User: The target is a HigB family toxin from a Duganella type II toxin-antitoxin system.

Target sequence: MRLVSLKVLKDFCSRRPDASGSVRQWAQRIDSITPGNFSELRSFFGSVDHISPFTVFNLGGNKFRLIATVHYASGAVFIRWMLTHAEYDKWTRRYLQGKIKK

Starting antibody Fv, with each chain numbered sequentially: VH: QVQLQQSGAELARPGASVKLSCKASGYTFTNYYMQWLKQRPGQGLEWIGAINPNNGNAKFTQKFKDKATLTADKSSTTAYMQLSSLASEDSAVYYCARTHFDFVTLDYWGQGTTLTVSS VL: QAVVTQESALTTSPGETVTLTCRSSTGFEDIIISVNWVQEKPDHLFTGLIGGSDNRIPGVPARFSGSLIGDKAALIITGAQTEDEAIYFCALTRNGKFVFGGGTKLTVL

Folding the sequences together gives this model.
């Protein structure tokens, strides 16, 4: 699938170099697949959640969360956030409060 | 065990079409993409395209987008490549190979199918 | 379109360490780009060796390793054996598409 906003990942890896390997593996895998729906997308990853309208990926053995919007018809993945576990806990609270721009 | 069994050698005339097959066994067919490659004597390997057997989506290099058609049959776990408007430059060995997504690599290869296009 | 370049031929001896190189005309700066190494033995016997630039495929002998530094990808054979005499291809992967190098013929004397 076509990745949009790779800068989000590059900026995160600059502040967390320990994420670089898992981010590269994730990016290479996404770039090489063409899933038609969430069920198929999930088959390529060990842990993926759907939190409408977002898809949430676990990276680095659950150290990191990558949050994207996935457009199956156009084959594009829009990278929205790259977060540590602690940042994701904060993001989740804001999501439940309706404070996350969709 | 993973196996990719390709169809036997083909002899065709210029302007004809041929359909090559790649029978997969030993794994869940729809969980892995199938790649197709061309090798001419002295030319090395040339990537043709790939198919997602779960939904039939295919990608091609620009050179092959009007030459090759990729299909997959889930019930027989077989991938197919049809080559149209055959010419002498289509004479080659054609391979299927499975994509391993942990590291985006071609882990298992078929034995190849030799195509000869001659008048 | 990227052009992928490899040595046409290399010669080594049993027990020696040999390095096969792979270069791209567009470089390897993109985080998405992956380099693969494939071995061709006689009678069209293809075997995957390295994926994701530096990851050995399960079942591949430990003497094979891969690296990617800057614009240079490498396949390193530490302690070459006579059965390693083969043609070695590198492939650049981008956007689900593969671009192959011309292959390196390795001779082990």

Model: The structures and all effects on binding are computed, so they are presumably reasonable guesses rather than measurements.

User: Is it true that heavy Tyr33 to Asn with light Gly96 to Leu would leave binding unaffected?

Model: No, predicted binding drops sharply. Heavy Tyr33 lies against target Ile33 and Phe44 and hydrogen bonds to Thr34, while light Gly96 bonds to the target's Asp31 backbone. The new design has no reliable pose, so the contacts cannot show which substitution is responsible.

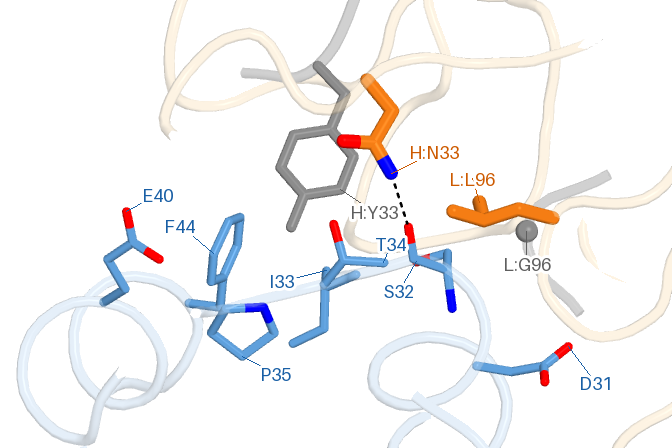
Heavy Tyr33 to Asn and light Gly96 to Leu near target Asp31, Thr34 and Phe44, with old side chains gray, new ones orange and target residues blue. Dashes in these pictures mark polar contacts in a single prediction; a bond that most other predictions lack is treated as absent in the text.

User: How does heavy Tyr32 to Phe alter the interaction?

Model: The predicted interaction is greatly enhanced, and this becomes the parent sequence. Tyr32 has no stable contact, but Phe32 rests against target Phe44. The pose shifts, letting the backbone of heavy residues 30 to 32 hydrogen bond to target Thr34, while heavy Tyr33 leaves target Ile33 and Phe44. Losing the hydroxyl probably helps the ring settle on this hydrophobic patch.

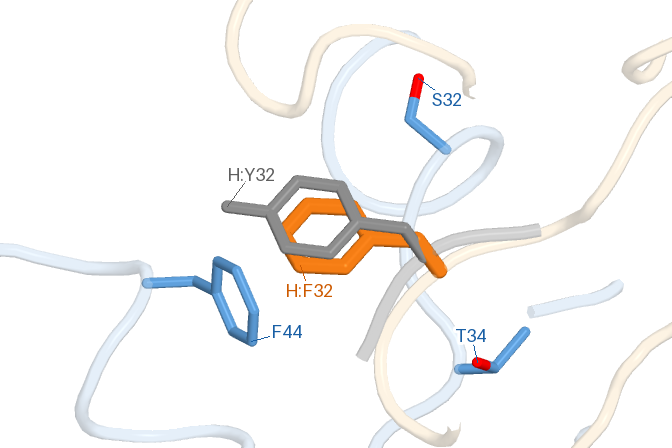
Heavy Tyr32 to Phe near target Thr34 and Phe44, with the old binder overlaid on the new pose.

User: Would ordering heavy Tyr33 to Lys, light Ile31 to Gln and light Gly52 to Ser give me a better binder?

Model: No, it is predicted to be much worse. Heavy Lys33 bonds to the target backbone but loses the ring's packing on Met1, Asp31, Ser32 and Thr34. Light Gln31 trades target Leu9 and Lys10 for Cys13, and light Ser52 bonds to target Gln28. The added hydrogen bonds apparently cannot replace the lost packing.

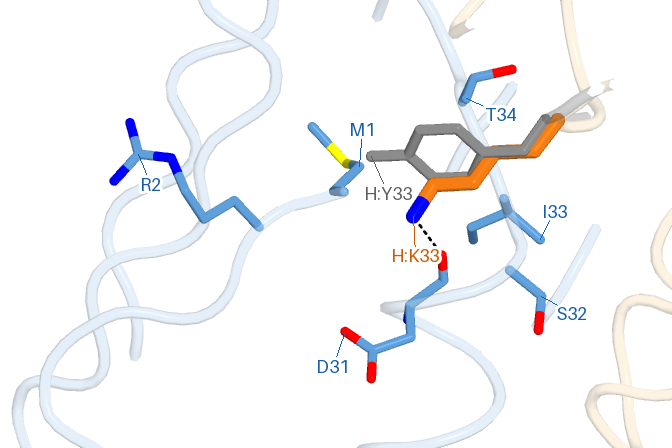
Heavy Tyr33 to Lys near target Met1, Asp31, Ser32 and Thr34.

User: What consequence does heavy Asn55 to Trp with heavy His100 to Asn have?

Model: Modelled binding becomes far weaker. Trp55 gives up hydrogen bonds to the backbone of target Ala73 and Ser74 to lie against Ser39 and Glu40. Asn100 loses a backbone bond to target Ser32. The pose shifts, and heavy residues 30 and 31 release target Thr34, which may be the main cost.

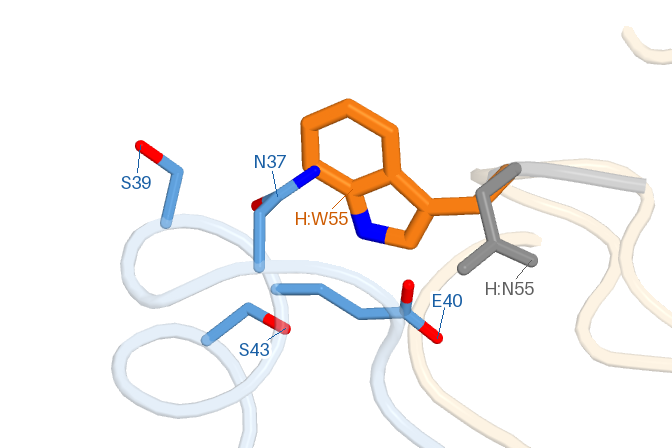
Heavy Asn55 to Trp near target Ser39 and Glu40, with the old binder overlaid on the new pose.

User: Would heavy Asn31 to Asp, light Asn95 to Glu and light Gly96 to Ile leave binding unchanged?

Model: No, predicted binding falls steeply, and no dependable pose emerges. In the parent sequence, heavy Asn31 contacts target Thr34 and Phe44, and both light residues graze target Asp31. The new acids might be repelled by target Glu40 and Asp31.

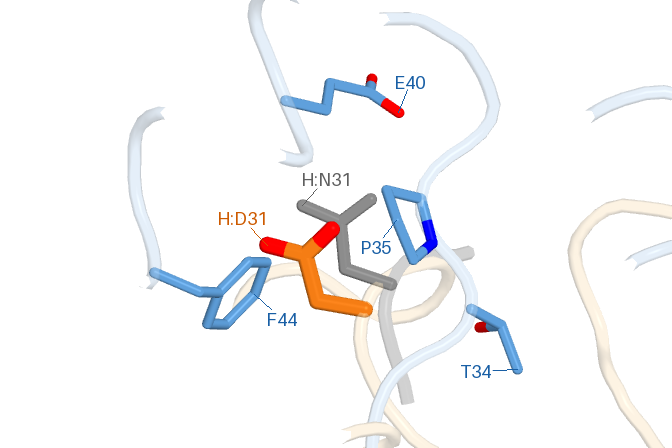
Heavy Asn31 to Asp near target Thr34, Glu40 and Phe44, with the variant overlaid on the earlier pose.

User: State how heavy Asn31 to Leu, heavy Asp102 to Asn and light Thr93 to Arg alter the interaction.

Model: It is enhanced in the prediction, and all three enter the parent sequence. Heavy Leu31 keeps the backbone bonds to target Thr34 and adds contact with Glu40. Heavy Asn102 forfeits a salt bridge to target Arg29. Light Arg93, where threonine made no lasting contact, forms a salt bridge with target Asp31 and touches Ser32. That charge pairing is a plausible benefit, though its share cannot be separated.

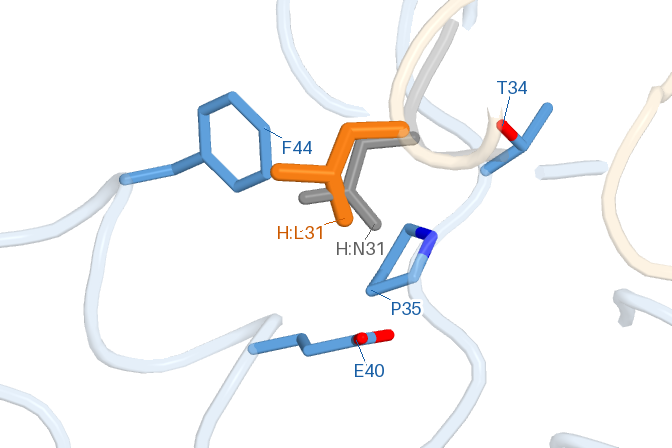
Heavy Asn31 to Leu near target Thr34, Glu40 and Phe44.

User: Would I get a better binder by ordering heavy Leu31 to Ser with heavy Asn57 to Glu?

Model: Yes, a better one is predicted, and both are carried forward. Ser31 lets go of target Glu40 but retains Thr34 and Phe44. Glu57, like Asn57, brushes target Ser74, and it now approaches Arg2, a possibly helpful opposite charge. Heavy Tyr33 also gains contacts with target Met1, Asp31 and Ser32, perhaps because its loop sits more snugly.

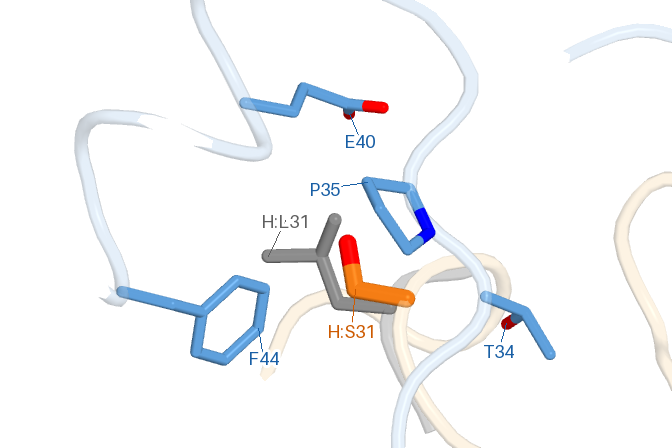
Heavy Leu31 to Ser near target Thr34, Glu40 and Phe44.

User: What does light Asn95 to Gly do to binding?

Model: Predicted binding becomes much weaker. Asn95 only skims target Leu3, Leu6 and Asp31. Gly95 gains a backbone bond to that aspartate, while heavy Tyr33 loses target Met1. These small changes do not explain so large a drop, although glycine may loosen the loop.

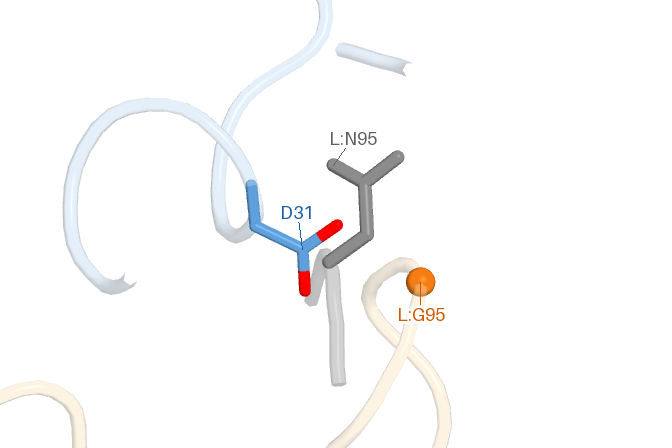
Light Asn95 to Gly beside target Asp31, with the old binder overlaid on the new pose.

User: Is binding unaffected by heavy Asn55 to His with heavy Phe101 to Tyr?

Model: No, it is expected to drop heavily. His55 touches target Ser74 but loses the bond to the Ala73 backbone. Tyr101 still lies against target Arg29, Ile33 and Phe44, but loses Phe45 and its backbone bond to Arg29. A hydroxyl may fit poorly in this largely nonpolar site.

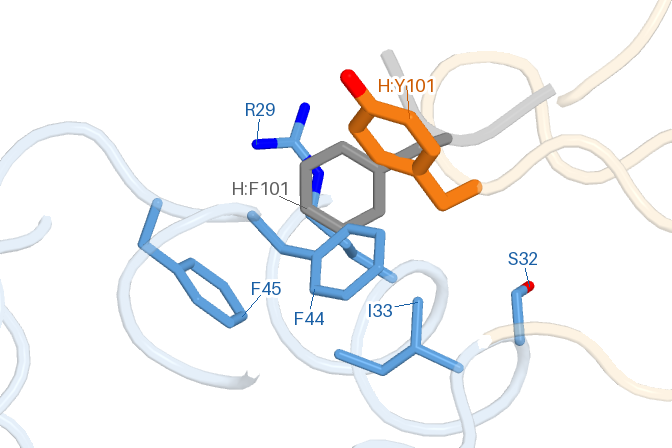
Heavy Phe101 to Tyr among target Arg29, Ile33, Phe44 and Phe45.

User: How do heavy Phe32 to Lys, heavy Phe101 to Ile and light Gly96 to Tyr alter the interaction?

Model: The modelled interaction is greatly diminished. Heavy Lys32 makes no stable contact, heavy Ile101 keeps only target Phe44, and the shifted pose breaks the bonds from heavy residues 30 to 32 to target Thr34. Light Tyr96 retains the backbone bond to target Asp31, so the two missing rings are the likelier cause.

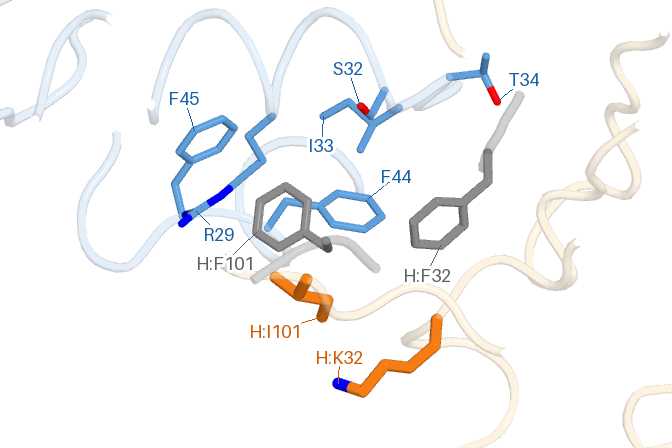
Heavy Phe101 to Ile and Phe32 to Lys near target Ile33, Phe44 and Phe45.

User: Would ordering heavy Tyr33 to Leu with light Asn95 to Val improve on my current binder?

Model: No, the predicted binder is far worse. Heavy Leu33 holds target Ser32 and Thr34 but loses Met1, Asp31 and Ile33. Light Val95 fits against target Leu3, Ala27 and Asp31, while light Arg93 loses its bond to target Ser32. Leucine seems unable to cover the surface that tyrosine spans.

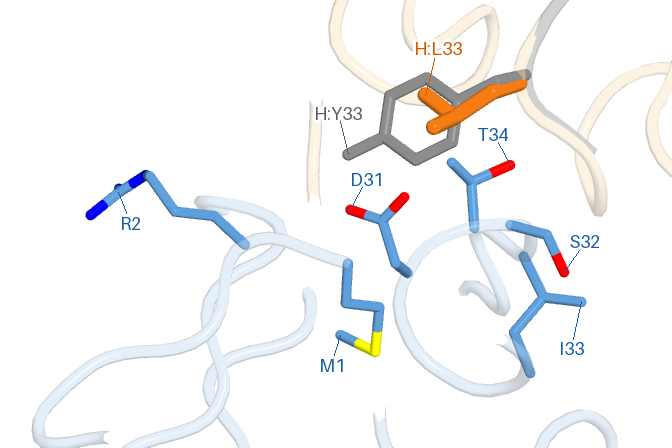
Heavy Tyr33 to Leu near target Met1, Asp31, Ser32 and Thr34.

User: What follows from heavy Asn52 to Asp, heavy Phe101 to Leu and light Asn36 to His?

Model: Computed binding becomes far weaker, with no trustworthy pose. In the parent sequence, heavy Asn52 touches target Thr34, light Asn36 has no steady partner, and heavy Phe101 contacts target Arg29, Ile33, Phe44 and Phe45. Leucine may underfill that site, but no single substitution can be blamed.

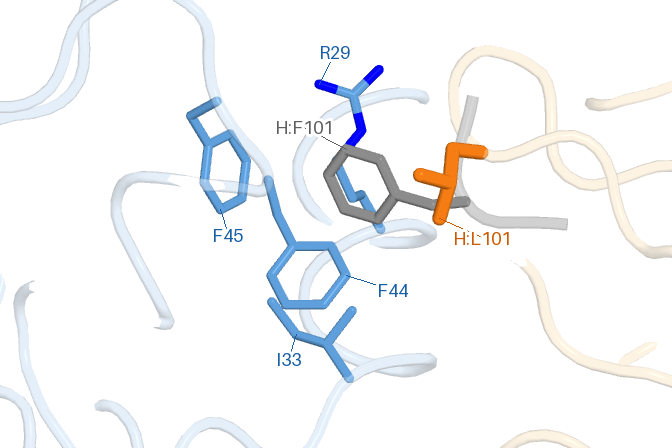
Heavy Phe101 to Leu near target Arg29, Ile33, Phe44 and Phe45.

User: Is it true that heavy Tyr33 to Trp with heavy Asn102 to Asp would leave binding as it is?

Model: No, a large drop is predicted. Asp102 restores the salt bridge to target Arg29, and Trp33 bonds to the target's Asp31 backbone. However, Trp33 loses target Met1 and Ile33, and heavy Phe32 and Phe101 each lose a hydrophobic partner. The larger ring may disturb its neighbours' fit.

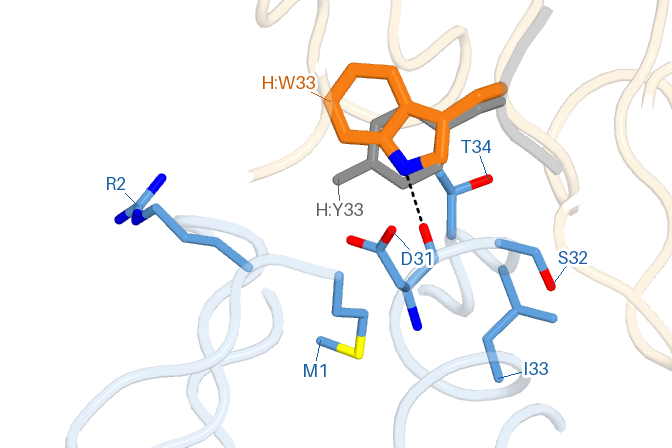
Heavy Tyr33 to Trp near target Met1, Asp31, Ser32 and Ile33.

User: State how heavy Phe32 to Asn alters the interaction.

Model: The predicted interaction is strongly diminished. Phe32 lies against target Ile33 and Phe44, whereas Asn32 has no lasting contact. The pose shifts, and heavy residues 30 to 32 lose target Thr34. Tyrosine and lysine here accompany a similar arrangement, suggesting that a nonpolar ring anchors the loop.

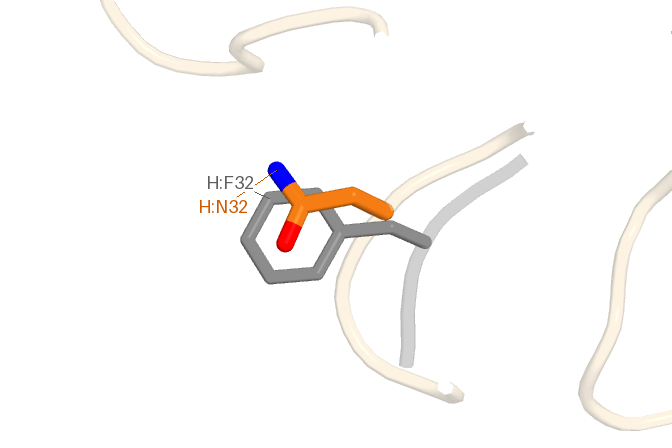
Heavy Phe32 to Asn, with the old binder overlaid on the new pose and no target residue near enough to draw.

User: Would ordering heavy Ser31 to Gly give me a better binder?

Model: No, a much worse one is expected. Gly31 keeps the backbone bonds to target Thr34 but loses Phe44. Heavy Phe32 also loses target Ile33, and heavy Tyr33 loses its packing on target Asp31. Even a small side chain may help steady this loop.

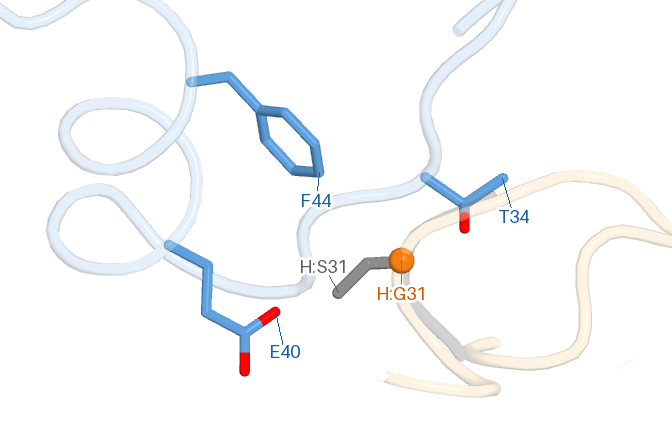
Heavy Ser31 to Gly near target Thr34 and Phe44.

User: Which design is best overall, and what does this target want?

Model: The best combines heavy Ser31, Phe32, Glu57 and Asn102 with light Arg93. It is predicted to bind far better than the start, with a confidently modelled interface.

Its sequence is: VH: QVQLQQSGAELARPGASVKLSCKASGYTFTSFYMQWLKQRPGQGLEWIGAINPNNGEAKFTQKFKDKATLTADKSSTTAYMQLSSLASEDSAVYYCARTHFNFVTLDYWGQGTTLTVSS VL: QAVVTQESALTTSPGETVTLTCRSSTGFEDIIISVNWVQEKPDHLFTGLIGGSDNRIPGVPARFSGSLIGDKAALIITGAQTEDEAIYFCALRRNGKFVFGGGTKLTVL

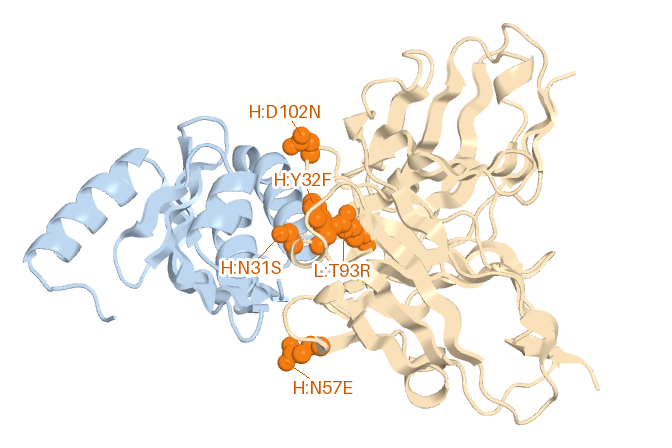
The final complex, with the target pale blue, the binder pale orange and side chains that differ from the start as orange spheres.

The predictions favor phenylalanine at heavy 32 and 101, against the hydrophobic patch around target Ile33 and Phe44. They favor a small side chain at heavy 31, with the backbone of heavy 30 to 32 bonded to target Thr34, and tyrosine at heavy 33 spanning target Met1 and Asp31 to Thr34. In the light chain, Arg93 pairs with target Asp31, Asp30 pairs with target Lys10, and isoleucines 31 and 32 cover the target helix carrying Leu6 and Cys13.

They disfavor glycine at heavy 31 or light 95, and polar side chains at heavy 32. Replacing heavy Tyr33, Asn55 or Phe101, or light Gly96, also fares badly, though always alongside other substitutions. An extra hydrogen bond or salt bridge is seldom predicted to make up for disturbed aromatic packing.